# An antibody Fv against a molybdopterin synthase sulfur carrier

The surface this antibody covers runs from the target's proline- and glycine-rich C-terminal tail, across a largely hydrophobic patch of strands and loops, to the neighbouring helices. The target is the sulfur carrier subunit of molybdopterin synthase from Chloroflexota. All structures and binding effects described here are inferred by computation, and none is observed in an experiment.

Target sequence: MKVTVKTFAALRDIIGSANVEIDVSSDATVREVLIAVNEIYPKMDKIASQIMIAVNMEYVDLDHAVHQNDEVALIPPVSGGSK

Starting design: VH: QVQLVQSGAEVKKPGSSVKVSCKASGGSISNYDIGWVRQAPGQGLEWVGSVNTDIGLANYARKFQGRVTITADKSSNIAYMELTSLRFEDTAVYYCARYDYYEDEDDPLLPYYFMGVWGQGTTVTVSS VL: QSALTQPPSASGSPGQSVTISCTGTYNDVRNFDSVSWYQQHAGKVPKLMIFEVSKRASGVPDRFSGSKSGNTASLTVSGLQAEDEADYYCSSYGSGPEPEVFGGGTKLTVL

In silico complex, binder last:
């Protein structure tokens, strides 16, 4: 299935896009989404521990189940720092 | 330099609510998360939650989920923490803090985040 | 698991070095890489000393240093001075099932 990963601030610069689609298994959790993102964008490894995760604009933990067309937002604690 | 000034001490009864304010001066809360940390008498620091001031999205420690609401008003430069259904164990000093970042000049894509500026604390006493 | 374990106390004589440990048990893709250290003197607000494991906050003397090995972060205070007597807290942001967590704190006594 496909989920959209939304990026902000420095994460947008690392990924090179405000949004990226990620393919994961139909039983995936946020944990598997992050693993898939890190495999595609290795620079994410350096800051992955410093972000919070929202699914459809609600903060979740890593065990949260994801569904087709969910928006997974990667939110750093400073959102205006990339200018 | 930015400063965070909190509202005054509160004495509350069990089952009531408290709302603590945190006003920034000399700098803005826009683009920064505002976090809340408490410290019970003789105890350590405990994270309560935070709010992303631009998106308005708040995150809470599981222990407080359902009893706490953290908000920010960018136009007044004030963040708020409201704790409901107060218990005796909620007696603590409540701190607000603004998250900040450091960008290495050699790697501006790798910012580092921390709670850099702290308010003076607000004592909340829950007593019958 | 996102609990951070610190020794409840540490001590040293003036001029010596003391190391305070902070051990996490979180084991997933968001490894224990974002550790901060806060100093709190009695009756005062916490002050950031170290962020991102080893970076000193502005105005913090270089006798304060941080490091990490596996799931254990360490704060080392060399050349101990009387003013270093305080409580020290580690914290981790964004790791584990809790968004941010503090260690239980270490009371540093300068003998």
């Amino acid at each position: 299935m496909k989920v959209t990963v939304k990026t902000f601030a420095a994460l947008r610069d690392i990924i090179g896009s405000a949004n990226v689609e990620i393919d994961v298994s139909s039983d995936a959790t946020v944990r598997e989404v992050l693993i898939a993102v890190n495999e595609i964008y290795p620079k994410m490894d350096k800051i992955a521990s410093q972000i919070m995760i929202a699914v459809n604009m609600e903060y979740v933990d890593l065990d949260h189940a994801v569904h087709q067309n969910d928006e997974v937002a990667l939110i750093p604690p400073v959102s205006g720092g990339s200018k | 330099q930015v400063q965070l000034v909190q509202s005054g001490a509160e004495v509350k009864k069990p089952g009531s609510s408290v709302k603590v304010s945190c006003k920034a001066s000399g700098g803005s809360i826009s683009n920064y998360d505002i976090g809340w940390v408490r410290q019970a008498p003789g105890q350590g620091l405990e994270w309560v939650g935070s709010v992303n001031t631009d998106i308005g999205l708040a995150n809470y420690a599981r222990k407080f989920q359902g009893r706490v609401t953290i908000t920010a008003d960018k136009s007044s430069n004030i963040a708020y923490m409201e704790l409901t259904s107060l218990r005796f164990e909620d007696t603590a000093v409540y701190y607000c803090a603004r998250y900040d970042y450091y960008e290495d000049e050699d790697d501006p894509l790798l910012p580092y985040y921390f709670m850099g500026v702290w308010g003076q604390g607000t004592t909340v006493t829950v007593s019958s | 698991q996102s609990a951070l374990t610190q020794p409840p106390s540490a001590s040293g004589s003036p001029g010596q070095s003391v190391t305070i440990s902070c051990t996490g048990t979180y084991n997933d893709v968001r490894n224990f890489d974002s550790v901060s250290w806060y100093q709190q003197h009695a009756g005062k607000v916490p002050k950031l000393m170290i962020f991102e494991v080893s970076k000193r906050a502005s105005g913090v003397p270089d006798r304060f240093s941080g490091s990490k090995s596996g799931n254990t972060a360490s704060l080392t205070v060399s050349g101990l001075q009387a003013e270093d007597e305080a409580d020290y807290y580690c914290s981790s942001y964004g790791s584990g099932p809790e968004p941010e967590v503090f260690g239980g704190g270490t009371k540093l006594t300068v003998l």

The prefixes H: and L: mark the antibody's heavy and light chains, and residues without a prefix belong to the target. Numbering is sequential along each chain. Each round mutates the working design, the best so far, and is compared with it.

## The heavy-chain loops and their neighbours

Problem: Round 1 makes H:N59F in CDR-H2. What does an aromatic ring do in place of a small amide?

Solution: The variant is predicted to bind much more weakly. The asparagine rests against M52 and Y59, and with phenylalanine the complex cannot be placed reliably. These neighbours might seem to suit a ring, but there may be too little room for one.

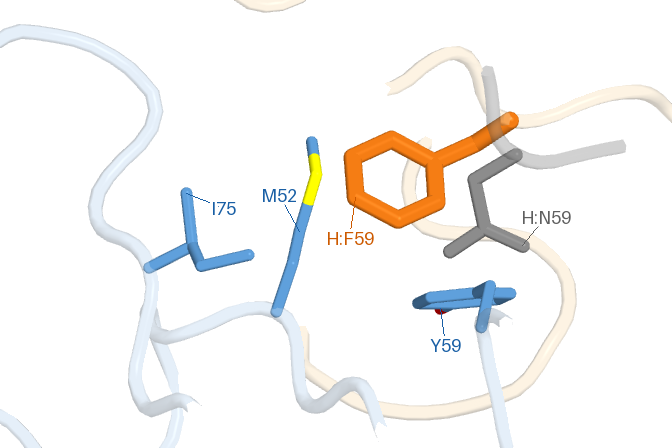
H:N59F beside M52, Y59 and I75, with the old side chain in gray, the new one in orange and target residues in blue. Here and below, any dashes link polar atoms that lie close in one sampled model; the text counts only contacts that most of the models share.

Problem: Round 2 combines H:D100Q and H:L110Y in CDR-H3 with L:S34R in CDR-L1. How do three larger side chains fare?

Solution: Predicted binding is weaker. Originally H:D100 grazes V78, H:L110 lies against K46 and I47, and L:S34 meets Q50. Crowding is plausible, but the variant has no dependable structure, and no single mutation can be blamed.

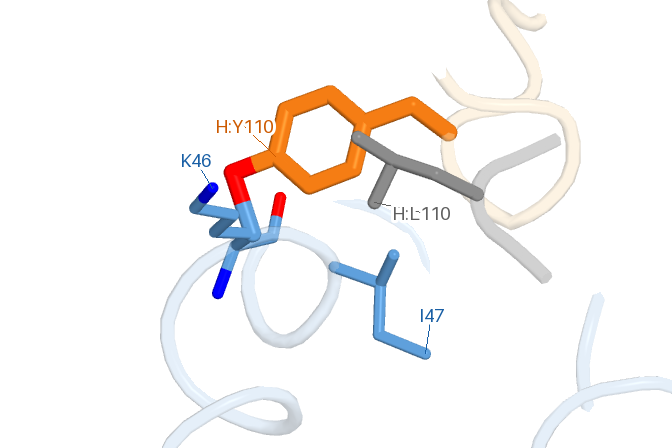
H:L110Y near K46 and I47.

Problem: Round 3 puts H:P111K into CDR-H3. What follows when a rigid proline becomes lysine?

Solution: This design is predicted to bind more tightly, and it becomes the working design. Lysine keeps the proline's contact with A10, though the backbone hydrogen bond to Q50 drops out. H:Y112 replaces H:L110 against I47, and L:E52 gains a hydrogen bond to Q50. Since lysine forms no salt bridge, the benefit may come from letting the loop resettle.

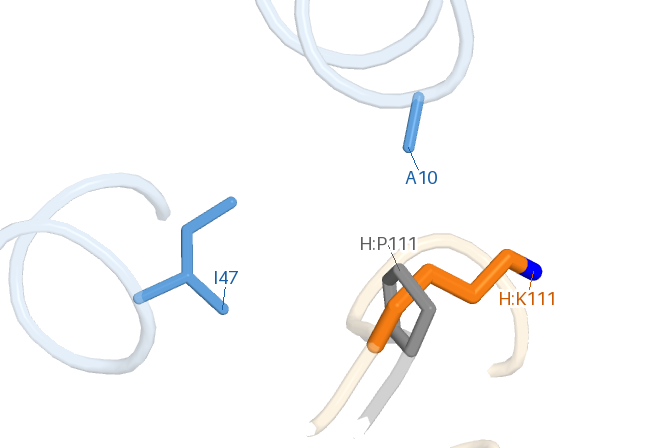
H:P111K with A10 and I47.

## Around M52, Y59 and P77

Problem: Round 4 tries L:Y93G in CDR-L3. What is the effect of removing this side chain?

Solution: Much weaker binding is predicted. The tyrosine spans Q50, M52 and P77, and the glycine variant finds no convincing way to dock. Removing the ring with nothing to compensate probably leaves a gap in the middle of the interface.

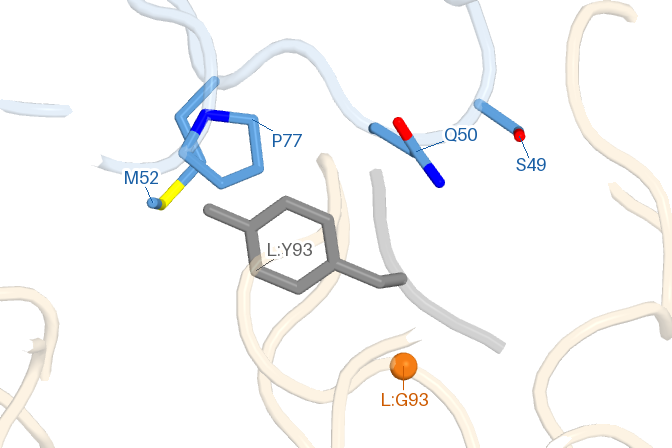
L:Y93G facing S49, Q50, M52 and P77.

Problem: Round 5 pairs H:L57A in CDR-H2 with H:D100E. How does shortening one side chain and lengthening another turn out?

Solution: The pair is predicted to bind far more weakly. H:L57 covers M57 and Y59, while H:D100 only brushes V78. Losing leucine's hydrophobic contact is a likely cost, but the variant's placement is uncertain and the glutamate may contribute.

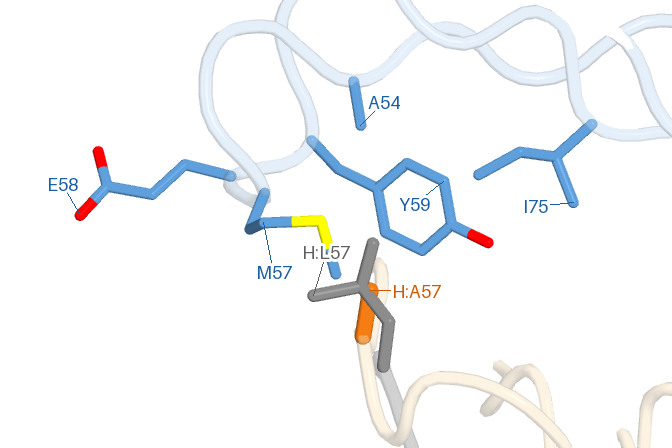
H:L57A near A54, M57, E58, Y59 and I75.

Problem: Round 6 makes H:N52Y in CDR-H2 and L:Y93V. What happens when one loop gains a tyrosine and another loses one?

Solution: Predicted binding falls sharply, and no trustworthy complex emerges. H:N52 sits at the fringe of Y59, I75 and P76, where a ring may not fit. Valine may also be too short to cover Q50, M52 and P77 as L:Y93 does.

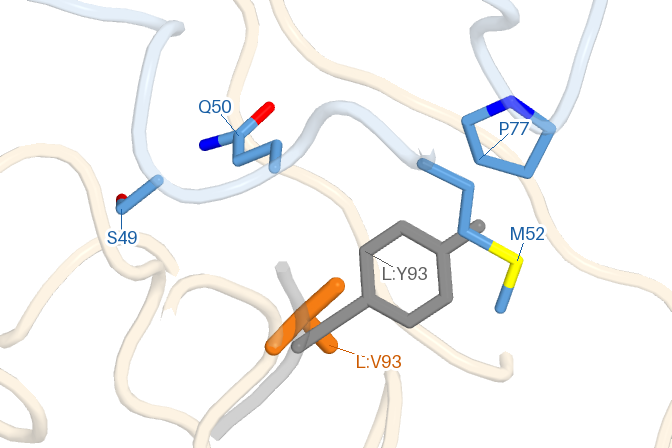
L:Y93V, laid onto the earlier design's pose, with S49, Q50, M52 and P77.

Problem: Round 7 introduces H:D33I in CDR-H1 and L:V29S in CDR-L1. What comes of reversing the polarity at both sites?

Solution: The result is predicted to bind much more weakly. H:D33 leans on P77 and shares a backbone hydrogen bond with it, and L:V29 touches the target's L34. A branched isoleucine could disturb that backbone pairing, and serine offers less hydrophobic surface, but there is no reliable structure to check either idea.

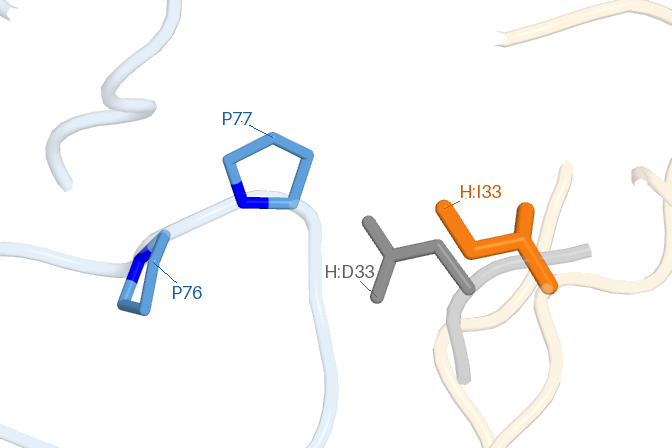
H:D33I beside P76 and P77.

Problem: Round 8 makes L:P99R in CDR-L3. How does a long, charged side chain compare with proline here?

Solution: The variant is predicted to bind more weakly. Proline touches only M52, whereas arginine also reaches P77 and hydrogen-bonds to the Q50 backbone. However, L:Y93 loses M52 and L:E52 loses its bond to Q50. The arginine and tyrosine appear to compete for the same surface.

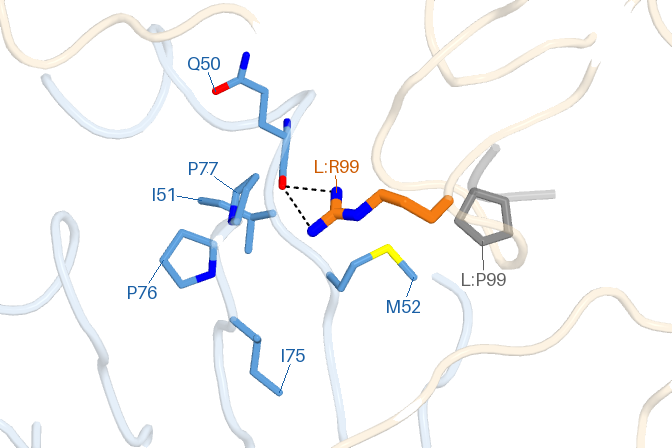
L:P99R, with the old binder laid onto the new pose, among Q50, I51, M52, I75, P76 and P77.

Problem: Round 9 combines H:L57Y with H:Y112R in CDR-H3. What do these more polar side chains do?

Solution: Binding is predicted to be far weaker, and the docking becomes uncertain. Tyrosine may fit M57 and Y59 less well than leucine does, and arginine puts a charge where H:Y112 meets the hydrophobic I47. Either could be responsible. None of rounds 4 to 9 is carried forward.

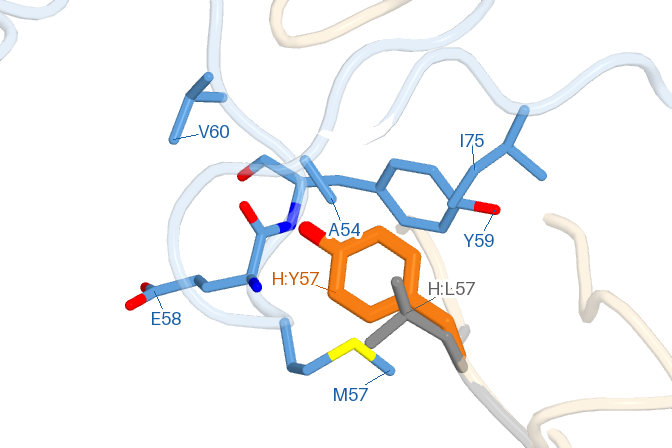
H:L57Y, laid onto the earlier design's pose, near A54, M57, E58, Y59, V60 and I75.

## The tail and the helical flank

Problem: Round 10 brings together H:N31G in CDR-H1, L:Y93L and L:P99R. How does this combination behave?

Solution: It is predicted to bind more tightly, and all three mutations join the working design. H:N31 hydrogen-bonds to S79 and rests on G80, while glycine pairs its backbone with both. L:L93 withdraws from the tyrosine's patch to S49, and L:R99 covers M52 and P77 and bonds to the Q50 backbone.

Elsewhere H:I55 gains I75 and H:L109 gains D13, while H:Y112 leaves I47 and L:E52 releases Q50. The arginine alone is unfavourable in round 8, so leucine plausibly makes room for it, though the glycine's share cannot be separated.

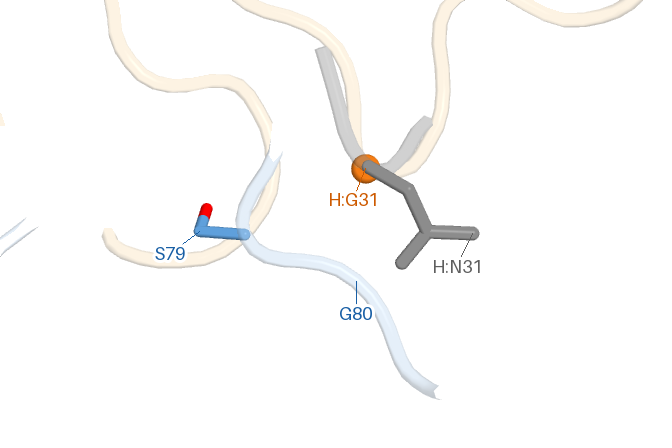
H:N31G beside S79 and G80.

Problem: Round 11 makes H:Y101A and H:L110A in CDR-H3, plus L:D33R in CDR-L1. What is the net effect of two truncations and a charge reversal?

Solution: Weaker binding is predicted. L:R33 forms a salt bridge with D45 where the aspartate only skims S49, and H:L109 picks up I14. But H:A101 keeps V78 and loses K83, and H:A110 hardly reaches K46 and I47, whereas leucine lies along K43 and K46. The salt bridges from H:D107 to K43 and L:D28 to R31 vanish, as does the contact of L:L93 with S49. These losses seem to outweigh the gains.

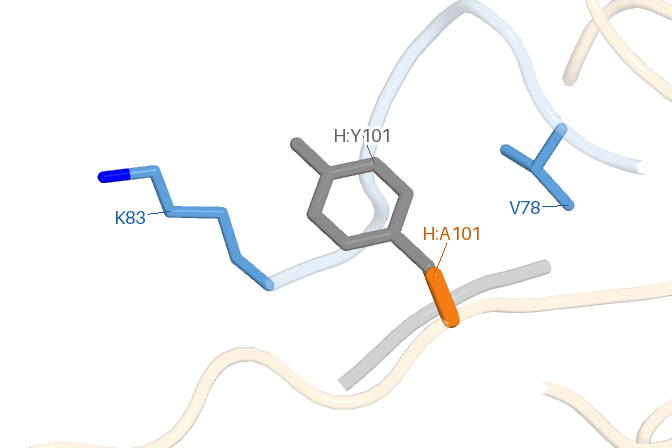
H:Y101A with V78 and K83.

Problem: Round 12 tries H:L110D, L:L93E and L:R99G. How does a more acidic surface fare?

Solution: This variant is predicted to bind much more weakly, and it has no well-defined position on the target. Aspartate might seem to suit K43 and K46, but it gives up leucine's hydrophobic contact with them. Glutamate brings a charge beside S49, and glycine removes the arginine's hold on Q50, M52 and P77. The individual costs are unknown.

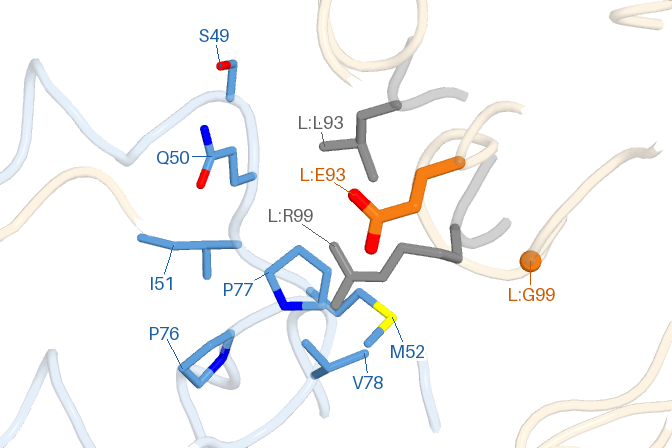
L:R99G and L:L93E near S49, Q50, I51, M52, P76, P77 and V78.

Problem: Round 13 combines H:G31D, H:K111F and L:L93N. What happens when these three positions change again?

Solution: Predicted binding is far weaker. The antibody shifts, H:D31 loses the glycine's backbone bonds to S79 and G80, and L:N93 scarcely touches S49. H:F111 meets V78 instead of A10, keeping a backbone bond to Q50 that the lysine also makes in the working design. H:Y32 leaves V78 and H:D33 leaves P77. New contacts from H:D33 and H:E54's precursor-free loop aside, the tail is held differently: H:D33 and H:D54 now meet S79, and H:D107 pairs with K46, which apparently does not compensate.

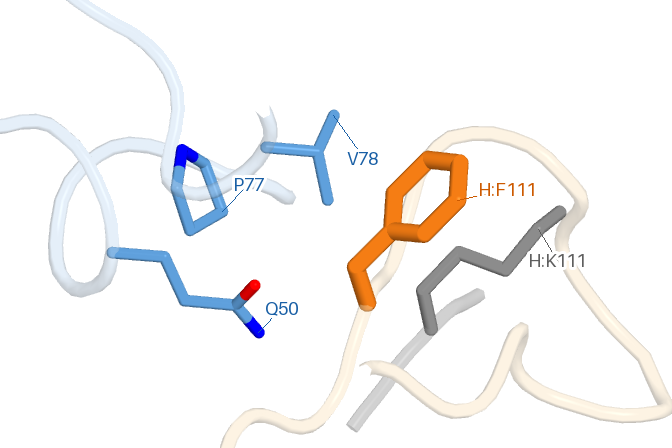
H:K111F, with the old binder laid onto the new pose, near Q50, P77 and V78.

Problem: Round 14 makes H:Y113S in CDR-H3. What does keeping a hydroxyl while dropping the ring do?

Solution: The design is predicted to bind much more weakly. Tyrosine lies across Q50, P76, P77 and V78, with a backbone bond to Q50. Serine reaches only P77, bonding to its backbone. H:D107 gains K46, H:K111 gains V78 and L:R99 bonds to P77, but H:G31, H:Y32 and H:D33 all lose contacts with the tail. The ring probably holds the tail in place for CDR-H1. Rounds 11 to 14 leave the working design unchanged.

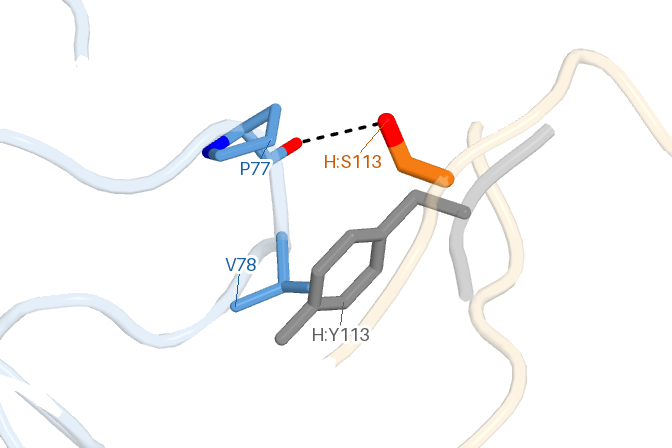
H:Y113S, with the old binder laid onto the new pose, beside P77 and V78.

## The serines S79 and S49

Problem: Round 15 pairs H:D54E in CDR-H2 with L:G94S in CDR-L3. What do two small extensions do?

Solution: Tighter binding is predicted, and both mutations are kept. Glutamate settles against S79, where aspartate only grazes S79 and G80. L:S94 pairs its backbone with S49, whereas glycine has no lasting contact, and L:S34 also bonds to S49. L:D28 loses R31, L:V29 loses I35, and L:R30 no longer presses against S49. Either mutation, or both, may account for the gain.

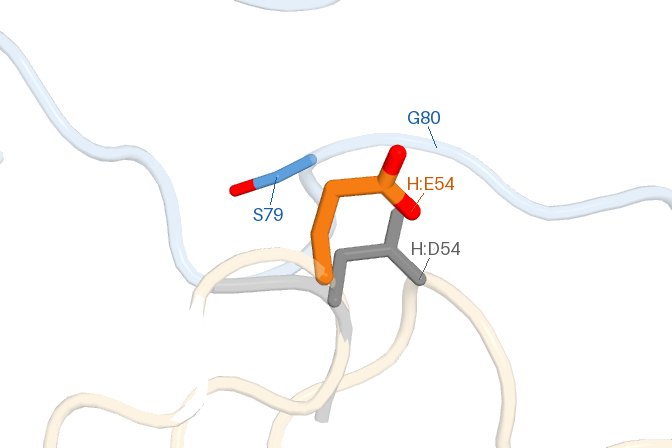
H:D54E beside S79 and G80.

Problem: Round 16 makes L:R30K in CDR-L1. How does one positive side chain compare with another?

Solution: Predicted binding is about the same, so the arginine stays. Both form a salt bridge with D45, and lysine trades a backbone hydrogen bond with S49 for a bond to the D45 backbone. The charge seems to matter more than which residue carries it.

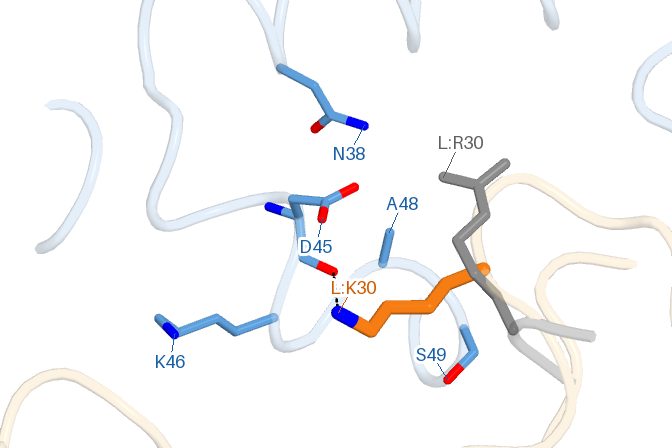
L:R30K among N38, D45, K46, A48 and S49.

## The whole interface

The best design comes from round 15 and carries H:N31G, H:D54E, H:P111K, L:Y93L, L:G94S and L:P99R. It is predicted to bind much more tightly than the starting design, with a confidently modelled interface.

Final design: VH: QVQLVQSGAEVKKPGSSVKVSCKASGGSISGYDIGWVRQAPGQGLEWVGSVNTEIGLANYARKFQGRVTITADKSSNIAYMELTSLRFEDTAVYYCARYDYYEDEDDPLLKYYFMGVWGQGTTVTVSS VL: QSALTQPPSASGSPGQSVTISCTGTYNDVRNFDSVSWYQQHAGKVPKLMIFEVSKRASGVPDRFSGSKSGNTASLTVSGLQAEDEADYYCSSLSSGPEREVFGGGTKLTVL

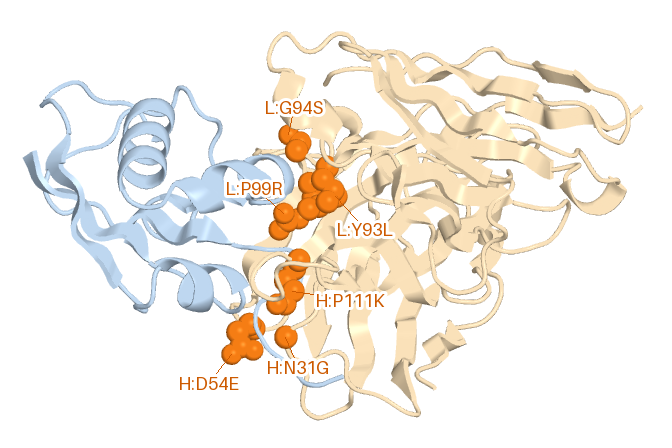
The final complex, with the target in pale blue, the binder in pale orange and side chains that differ from the start as orange spheres.

The predictions favor a binder that holds the tail from P76 to G80. An aromatic ring at H:113 supports it, H:Y32, H:Y99 and H:Y101 lie against it, and H:G31 and H:D33 pair with its backbone. On the patch around M52, M57, Y59 and I75, they favor medium-sized side chains: H:I55, H:L57 and H:N59. Arginine at L:99 suits Q50, M52 and P77 in designs that have leucine at L:93, so these positions are best considered together.

Along the helices, the favored design has lysine at H:111, leucine at H:110, a negative charge facing K43, a positive one facing D45, and serines bonding to S49. The predictions argue against a ring at H:59, serine at H:113, and stripping L:93 to glycine on its own. They also caution against adding a hydrogen bond or salt bridge at the expense of the packing around it.